# Reshaping a three-helix minibinder against an SRPBCC family protein

The starting design is a 67-residue minibinder whose three helices close around a hydrophobic patch on its target, an SRPBCC family protein.

Target sequence: MTDNEFTIVIDTNAPVVSSGKILISASPEKVLAILKDIPKWQDWRADIEYVKLIEQADNSVGTGTRFEWKANGLKYQSKIHTSSNHSFGWTGKTIGAFAIHNWSVDPNGQRTEVKVSESLSGFAINLMRRKMNRELPDLINKDLMELKYRCEK

Starting binder: QLSEEQREKLMKRFARLVRKFLGDADGDDGEDDEELRARIRRAGERALEQDPEEFLEFMEFLEERLQ

Structure prediction before any mutation:
């Protein structure tokens, strides 16, 4: 089971579940450092309007860190549930929806294989399940490509 | 508390907003528009019962997106 390093696992019974992967020409350490730098997400993720850490005196990011962010017109309340040398995961809550995001990195020769899985649940997701199942893979691929571009600069 | 008439008007509005937001391509296989609207209405009634404030926030979100 590739998700045994996550405190919160993907909800495989959710109405919408998707995953993706990519190879990035950068070290696993660099890839994770860029992904974990949440305050900088709006610098390279095109759909983010803002991101801010909640109640963080030293601006540190780790398991238990909460952050608020707005993307595609929706405000999310999020909390990091996993932060290790291999994995980074958070939950997100917005109007009528709950998301689990689980990212992992593995060395692959001189490159890094990055995998992401997401599950979406809640009444709004139930209503839009065909739309979201159609759209989420493209959104995941966009996230992976933007991380790749940021890491390979 | 909402009267039965008020609930019916609210659910009709909800179904219209959701149906418009989903567009033509999101009905289940073989489901005509009336069946889709009925399914949406039933989901809306459950959502309103469970968390009225969140339900109303969702309607406001849909109205903003559809302007």
């Amino acid at each position: 089971m590739t998700d045994n390093e996550f405190t919160i696992v993907i909800d495989t019974n959710a109405p919408v579940v998707s995953s993706g992967k990519i190879l990035i020409s950068a070290s696993p350490e660099k890839v994770l450092a860029i992904l974990k730098d949440i305050p900088k997400w709006q610098d390279w993720r095109a759909d983010i309007e803002y991101v801010k850490l909640i109640e963080q005196a030293d601006n540190s990011v780790g398991t238990g860190t909460r952050f608020e962010w707005k993307a595609n017109g929706l405000k999310y309340q999020s909390k990091i549930h996993t932060s290790s040398n291999h994995s980074f995961g958070w939950t997100g809550k917005t109007i009528g929806a709950f998301a689990i995001h689980n990212w992992s990195v593995d060395p692959n020769g001189q490159r890094t294989e990055v995998k992401v899985s997401e599950s979406l649940s809640g009444f709004a997701i139930n209503l839009m399940r065909r739309k979201m199942n159609r759209e989420l893979p493209d959104l995941i691929n966009k996230d992976l490509m933007e991380l790749k571009y940021r890491c390979e600069k | 508390q909402l009267s039965e008439e008020q609930r019916e008007k609210l659910m009709k509005r909800f179904a219209r907003l959701v149906r418009k937001f989903l567009g033509d391509a999101d009905g289940d296989d073989g489901e005509d528009d009336e069946e889709l609207r009925a399914r949406i209405r039933r989901a809306g009634e459950r959502a309103l019962e469970q968390d009225p404030e969140e339900f109303l926030e969702f309607m406001e979100f849909l109205e903003e997106r559809l302007q």

The binder's first helix meets target Leu127, Met128 and Lys131, its second meets Phe123 and Leu127, and its third lies across Leu74, Ile95, Phe123, Ala124 and Met128. Binder Glu54 forms a salt bridge with target Lys93 and a hydrogen bond to the backbone of target Gly96. An acidic binder loop faces target Arg130 and Arg134.

All structures and binding effects here are computed, not measured. Each variant makes its substitutions in the binder and is compared with the best design so far.

## Aspartate 26 to asparagine, aspartate 28 to glutamate, phenylalanine 61 to tyrosine

This variant is predicted to be neutral, so the starting design stays. Binder Asn26 gives up the aspartate's salt bridge to target Arg134 and hydrogen bond to the Lys131 backbone, suggesting that neither is essential. Binder Glu28 only grazes the target, while Tyr61 rests on target Leu74 as phenylalanine did.

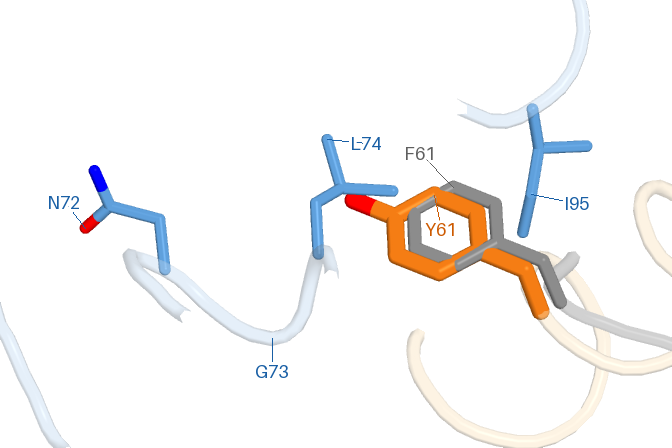
Phenylalanine 61 to tyrosine near target Leu74 and Ile95, with the old side chain gray, the new one orange and target residues blue. Only one of the repeated predictions is pictured each time, with dashes for its possible hydrogen bonds; the discussion ignores those that don't recur across predictions.

## Aspartate 26 to tyrosine, isoleucine 40 to aspartate, phenylalanine 58 to arginine

The predicted effect is strongly negative, and no reliable bound structure emerges. Binder Ile40 covered target Leu127, and Phe58 sat among target Ile95, Phe123, Ala124 and Met128. Burying charges against these nonpolar groups is probably costly, though binder position 26 also loses its salt bridge.

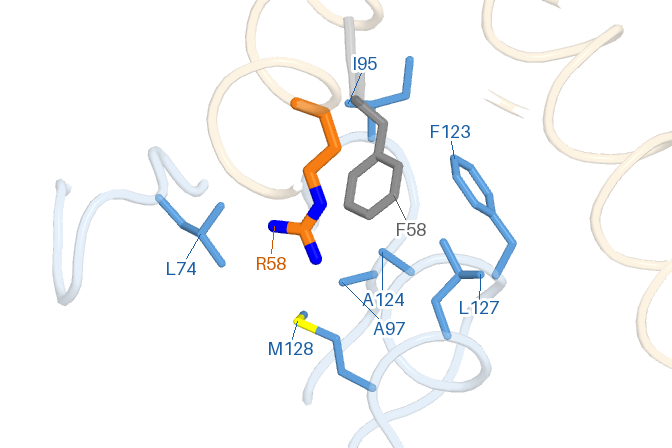
Phenylalanine 58 to arginine among target Ile95, Phe123, Ala124 and Met128.

## Phenylalanine 14 to histidine, glutamate 57 to isoleucine

This pair is predicted to be deleterious. The binder's more polar His14 hardly reaches target Leu127, which phenylalanine covered, while Ile57 keeps the contact with target Ile95. Poorer coverage at position 14 is a plausible cause, despite new contacts elsewhere.

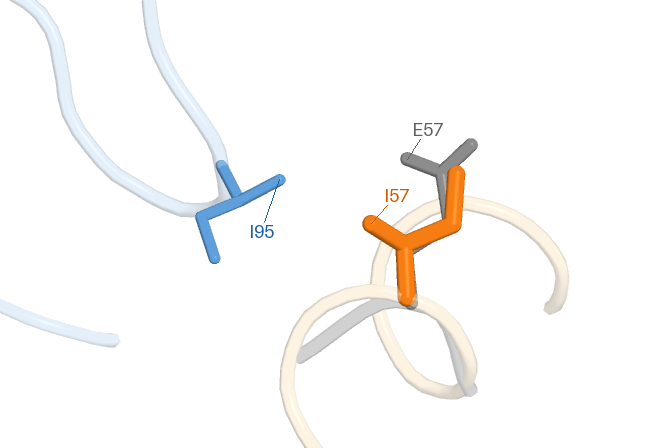
Glutamate 57 to isoleucine beside target Ile95.

## Alanine 43 to asparagine, aspartate 51 to histidine

These substitutions are predicted to be beneficial, and both are carried forward. Binder Asn43 touches target Leu127 as alanine did. Binder Asp51 had no lasting contact, whereas His51 lies against target Phe123. A ring suits that aromatic neighbor, but the pair must share the credit.

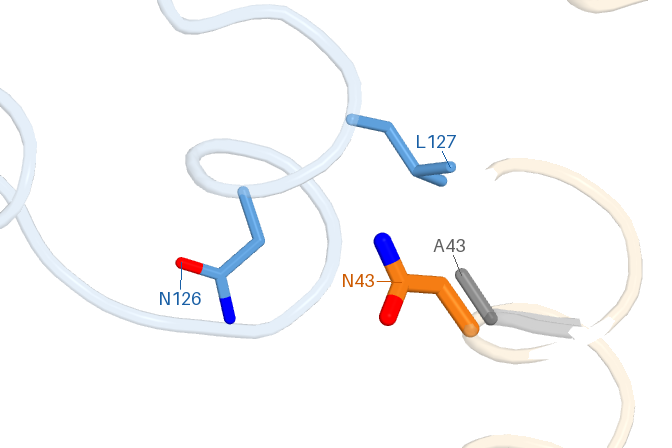
Alanine 43 to asparagine near target Asn126 and Leu127.

## Alanine 25 to glutamate, glycine 27 to aspartate, aspartate 29 to glutamate

The changes are predicted to be tolerated, without displacing the best design so far. Binder positions 25 and 27 lose backbone hydrogen bonds to target Arg130, Asp27 forms a salt bridge with it instead, and position 29 remains peripheral. The loop seems to trade one polar arrangement for another.

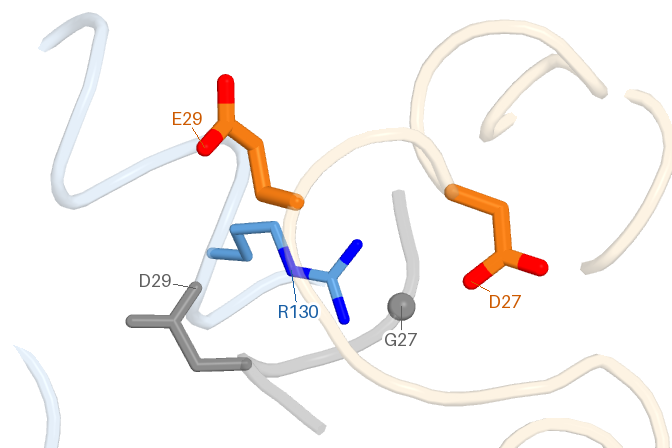
Glycine 27 to aspartate and aspartate 29 to glutamate near target Arg130, with the old binder overlaid on the new pose.

## Alanine 47 to glycine, glutamate 57 to glutamine

This variant is predicted to destabilize the complex. Without its methyl group, binder position 47 only brushes target Phe123, while position 57 stays marginal to target Ile95. Binder Phe21 and Phe58 also lose contact with target Lys131 and Met128, respectively, so the cost may reflect looser packing overall.

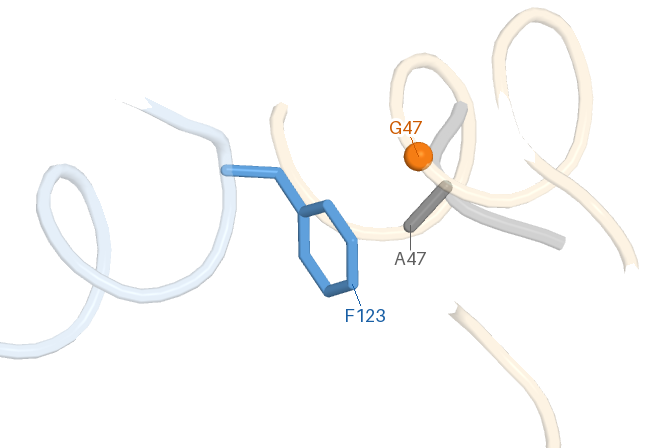
Alanine 47 to glycine beside target Phe123.

## Leucine 22 to threonine, glutamate 54 to glutamine, glutamate 57 to alanine

The predicted effect is neutral, and nothing is kept. Binder Thr22 still meets target Met128 and Lys131, and Ala57 sits against target Ile95. Binder Gln54 loses the salt bridge to target Lys93 but retains the hydrogen bond to Gly96. Reach and hydrogen bonding may matter more here than charge.

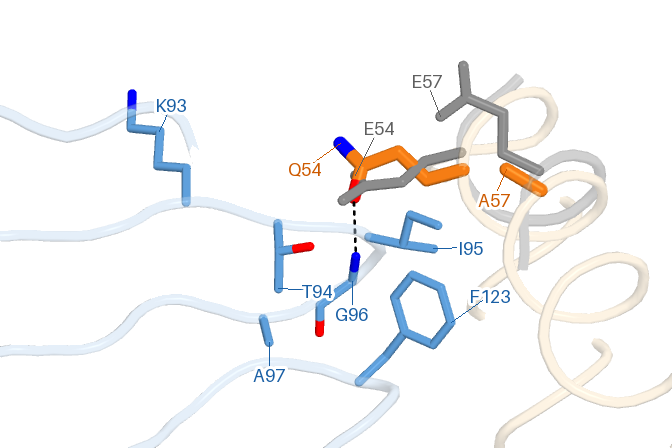
Glutamate 54 to glutamine and glutamate 57 to alanine near target Lys93, Ile95 and Gly96.

## Glutamate 54 to aspartate, phenylalanine 58 to tyrosine

Together these are predicted to be severely damaging. Binder Asp54 keeps the charge but, one carbon shorter, bonds with neither target Lys93 nor Gly96. Binder Tyr58 brings a hydroxyl into a nonpolar site and loses target Met128. Either change could explain the result.

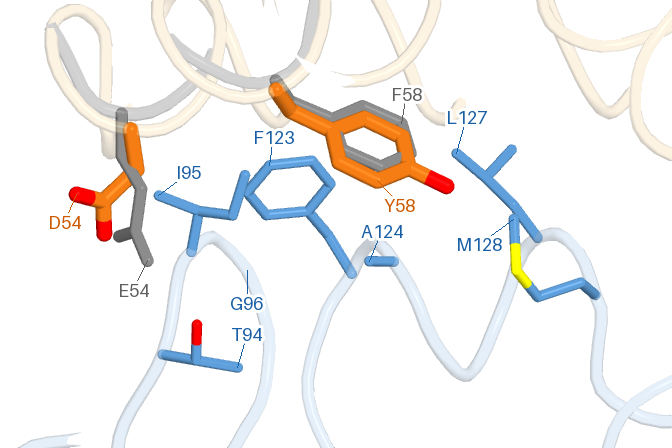
Phenylalanine 58 to tyrosine and glutamate 54 to aspartate near target Ile95, Gly96, Phe123 and Met128.

## Glycine 27 to aspartate, alanine 47 to glycine, phenylalanine 58 to leucine

This combination is predicted to be advantageous and becomes the best design so far. Binder Leu58 keeps target Ile95 and Phe123 but releases Ala124 and Met128, Gly47 loosens its contact with Phe123, and Asp27 lacks glycine's backbone bond to target Arg130.

The gains appear elsewhere: binder Arg39 hydrogen bonds to the backbone of target Leu127, and Asn43 to target Asn126. Smaller side chains may let the helices settle differently. Gly47 also appeared in a variant predicted to be deleterious, so its effect may depend on its partners.

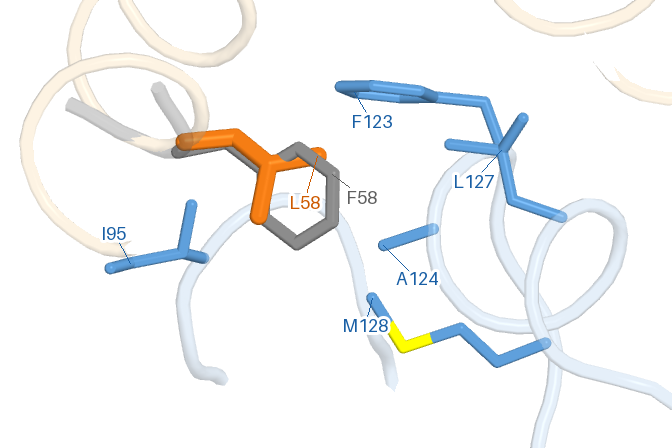
Phenylalanine 58 to leucine among target Ile95, Phe123, Ala124 and Met128.

## Alanine 25 to glutamate, aspartate 26 to isoleucine, glutamate 57 to glutamine

These are predicted to be neutral and are not retained. Binder Glu25 adds a salt bridge to target Lys131 but approaches target Glu135, where repulsion may cancel the benefit. Binder position 26 loses only a faint contact, and Gln57 still meets target Ile95.

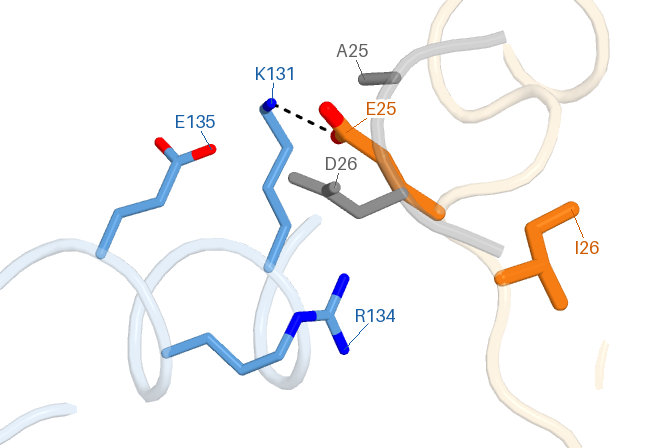
Alanine 25 to glutamate and aspartate 26 to isoleucine near target Lys131, Arg134 and Glu135, with the old binder overlaid on the new pose.

## Valine 18 to alanine, arginine 39 to lysine, asparagine 43 to tyrosine

The variant is predicted to destabilize the complex greatly. Binder Lys39 loses arginine's bond to the backbone of target Leu127, and bulky Tyr43 loses asparagine's bond to target Asn126. Binder Ala18 merely skims Leu127. The disruption seems to spread, as binder Glu54 also releases target Gly96.

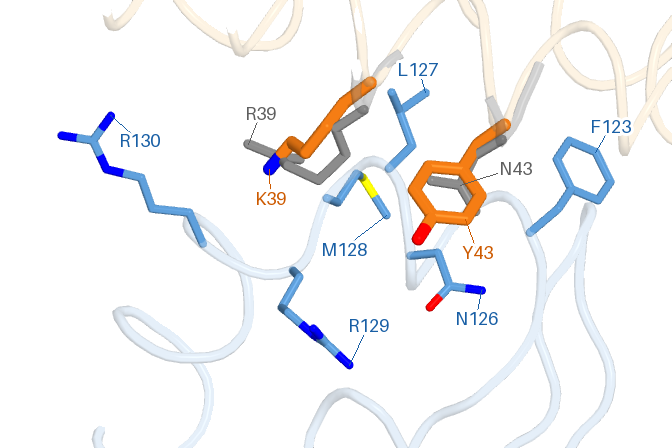
Asparagine 43 to tyrosine and arginine 39 to lysine near target Asn126, Leu127 and Arg129.

## Glutamate 31 to methionine, glutamate 54 to methionine

The predicted effect is sharply negative, with no dependable binding pose. Binder Glu31 paired with target Arg130, and Glu54 with target Lys93 and Gly96. Methionine has similar length but no charge and little capacity for hydrogen bonding, so both anchors are probably lost.

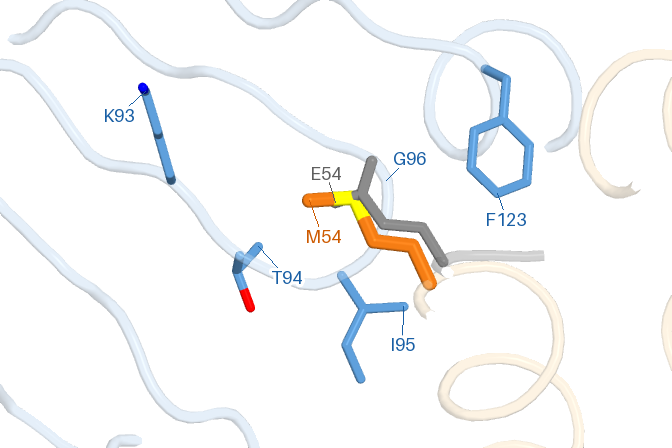
Glutamate 54 to methionine near target Lys93, Gly96 and Phe123.

## Aspartate 28 to tyrosine, glutamate 31 to valine, histidine 51 to arginine

This set is predicted to be highly deleterious. Binder Tyr28 gains contact with target Arg130, but Val31 loses the salt bridge to it, and Arg51 leaves target Phe123. The hydrogen bonds from binder Arg39 and Asn43 vanish too. One new contact apparently cannot offset these losses.

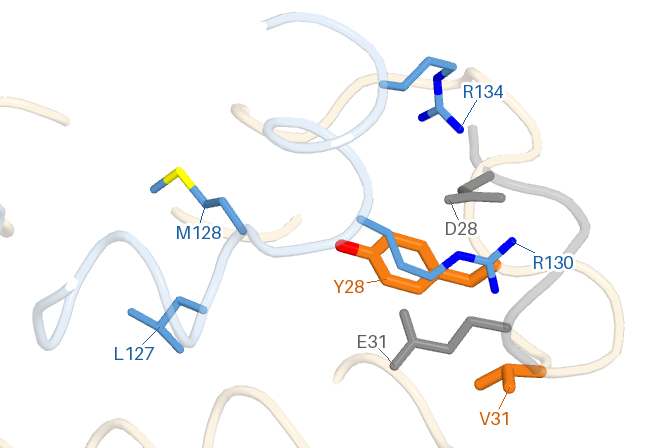
Aspartate 28 to tyrosine and glutamate 31 to valine near target Arg130 and Arg134.

## Aspartate 28 to tryptophan, phenylalanine 55 to leucine, phenylalanine 61 to methionine

These substitutions are predicted to be very damaging, and their own contacts do not explain why. Binder Trp28 grazes target Arg130, Leu55 keeps target Phe123, and Met61 keeps target Leu74 and Ile95. Binder Arg39 and Asn43 again lose their hydrogen bonds, perhaps because removing two rings shifts the helices.

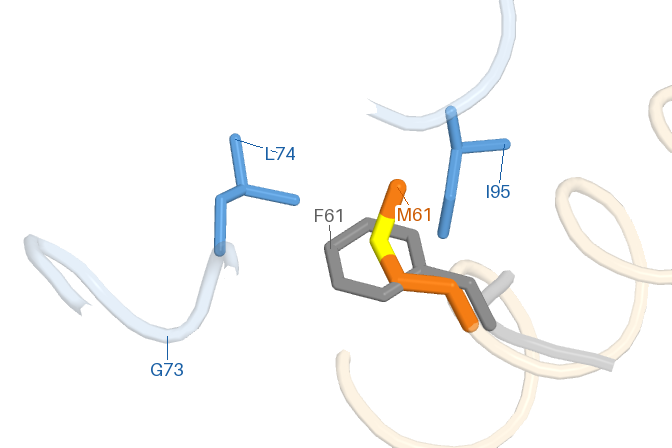
Phenylalanine 61 to methionine beside target Leu74 and Ile95.

## Valine 18 to alanine, aspartate 29 to glutamate, leucine 62 to phenylalanine

This variant is predicted to stabilize the complex, and all three substitutions are kept. Binder Leu62 scarcely reached target Met128, whereas the larger Phe62 lies against target Leu127. Binder Ala18 only brushes Leu127 but may make room, since Leu22 now reaches it too. Binder Glu29 adds a backbone hydrogen bond to target Arg130. Fuller burial of Leu127 plausibly outweighs the loss of binder Asn43's hydrogen bond.

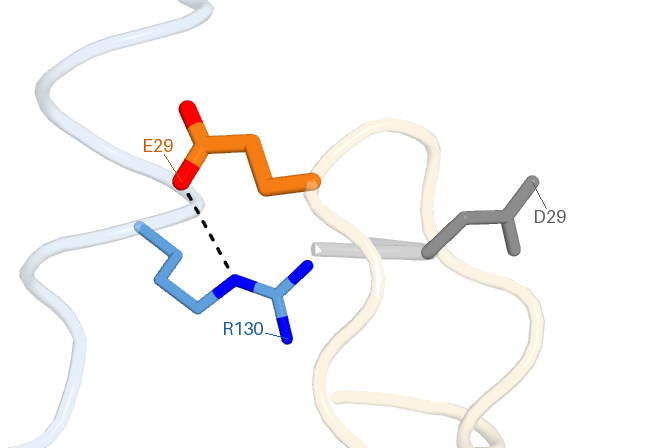
Aspartate 29 to glutamate beside target Arg130.

## Aspartate 27 to glutamate, glycine 30 to tryptophan, phenylalanine 55 to tyrosine

A large negative effect is predicted. Binder positions 27, 30 and 55 have little or no target contact before or after, yet Glu54 loses its bonds to target Lys93 and Gly96. The cause may be indirect, through a stiffer loop or altered packing around Tyr55.

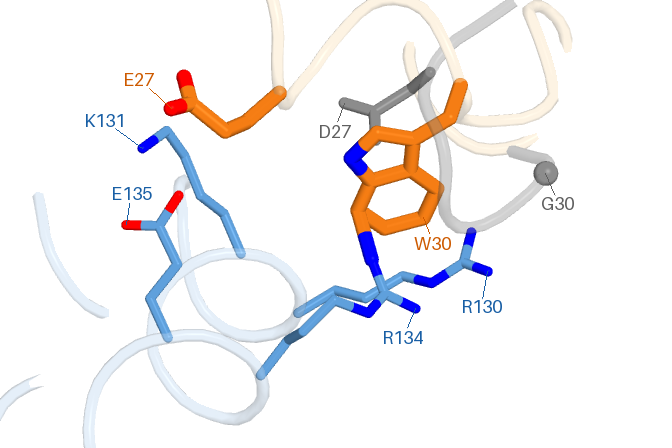
Aspartate 27 to glutamate and glycine 30 to tryptophan near target Arg130, Lys131 and Arg134, with the old binder overlaid on the new pose.

## Glutamate 54 to aspartate, glutamate 57 to threonine, leucine 58 to glutamine

The combination is predicted to be strongly deleterious, leaving no trustworthy pose. Binder Asp54 probably falls short again, and Gln58 puts a polar amide where leucine met target Ile95, Phe123 and Ala124. Binder Thr57, replacing another contact with Ile95, may also weaken its helix.

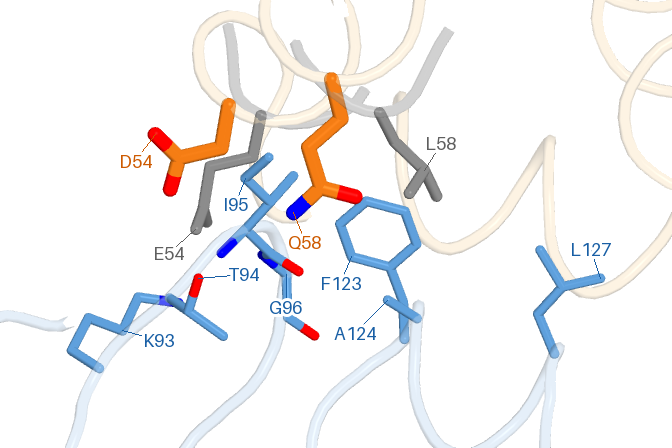
Leucine 58 to glutamine and glutamate 54 to aspartate near target Lys93, Ile95 and Phe123, with the variant overlaid on the earlier design's pose.

## Aspartate 28 to glutamate, isoleucine 40 to phenylalanine, phenylalanine 55 to tyrosine

This variant is predicted to destabilize the complex substantially. Binder Glu28 gains contact with target Arg130, Phe40 still meets target Leu127, and Tyr55 stays at the edge of target Phe123. However, binder Arg39 and Glu54 lose their hydrogen bonds to the target backbone. Extra bulk at 40 or 55 may unsettle the fit.

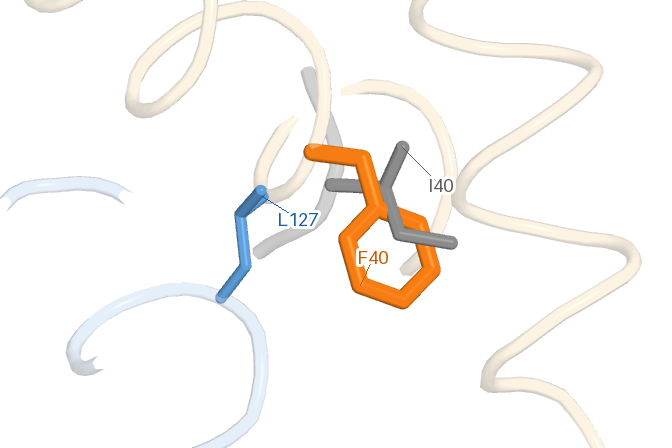
Isoleucine 40 to phenylalanine beside target Leu127.

## The resulting binder and what this target wants

The best design overall carries Ala18, Asp27, Glu29, Asn43, Gly47, His51, Leu58 and Phe62. It is predicted to be far more favorable than the start, with a confidently modelled interface.

Final binder: QLSEEQREKLMKRFARLARKFLGDADDDEGEDDEELRARIRRNGERGLEQHPEEFLELMEFFEERLQ

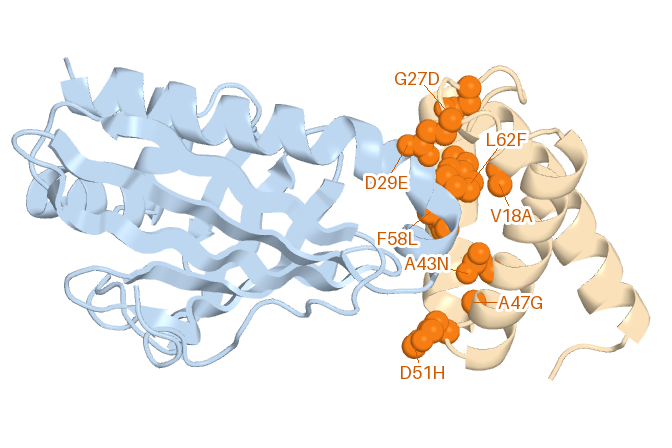
The whole final complex, with the target pale blue, the binder pale orange and side chains that differ from the start as orange spheres.

The predictions favor a snug hydrophobic center. Binder Phe14, Leu22, Ile40 and Phe62 surround target Leu127, with Phe21 covering target Met128. Binder Leu58 and Phe61 cover target Ile95, and His51 borders target Phe123. Position 58 appears to need a nonpolar side chain, and position 40 one of moderate size.

Around that center, they favor a long hydrogen-bonding residue at binder position 54, glutamate or glutamine, for target Gly96. They also favor binder Glu31 against target Arg130, Arg39 at the target Leu127 backbone, and compact Asn43 beside target Asn126. Binder positions 25 to 27 and 57 look more forgiving.

They disfavor polar or charged groups at binder position 58, shortening Glu54, removing the charge of Glu31, large aromatics in the loop, and replacing Phe55 despite its light contact. Because every substitution came with others, these preferences remain inferences from combinations.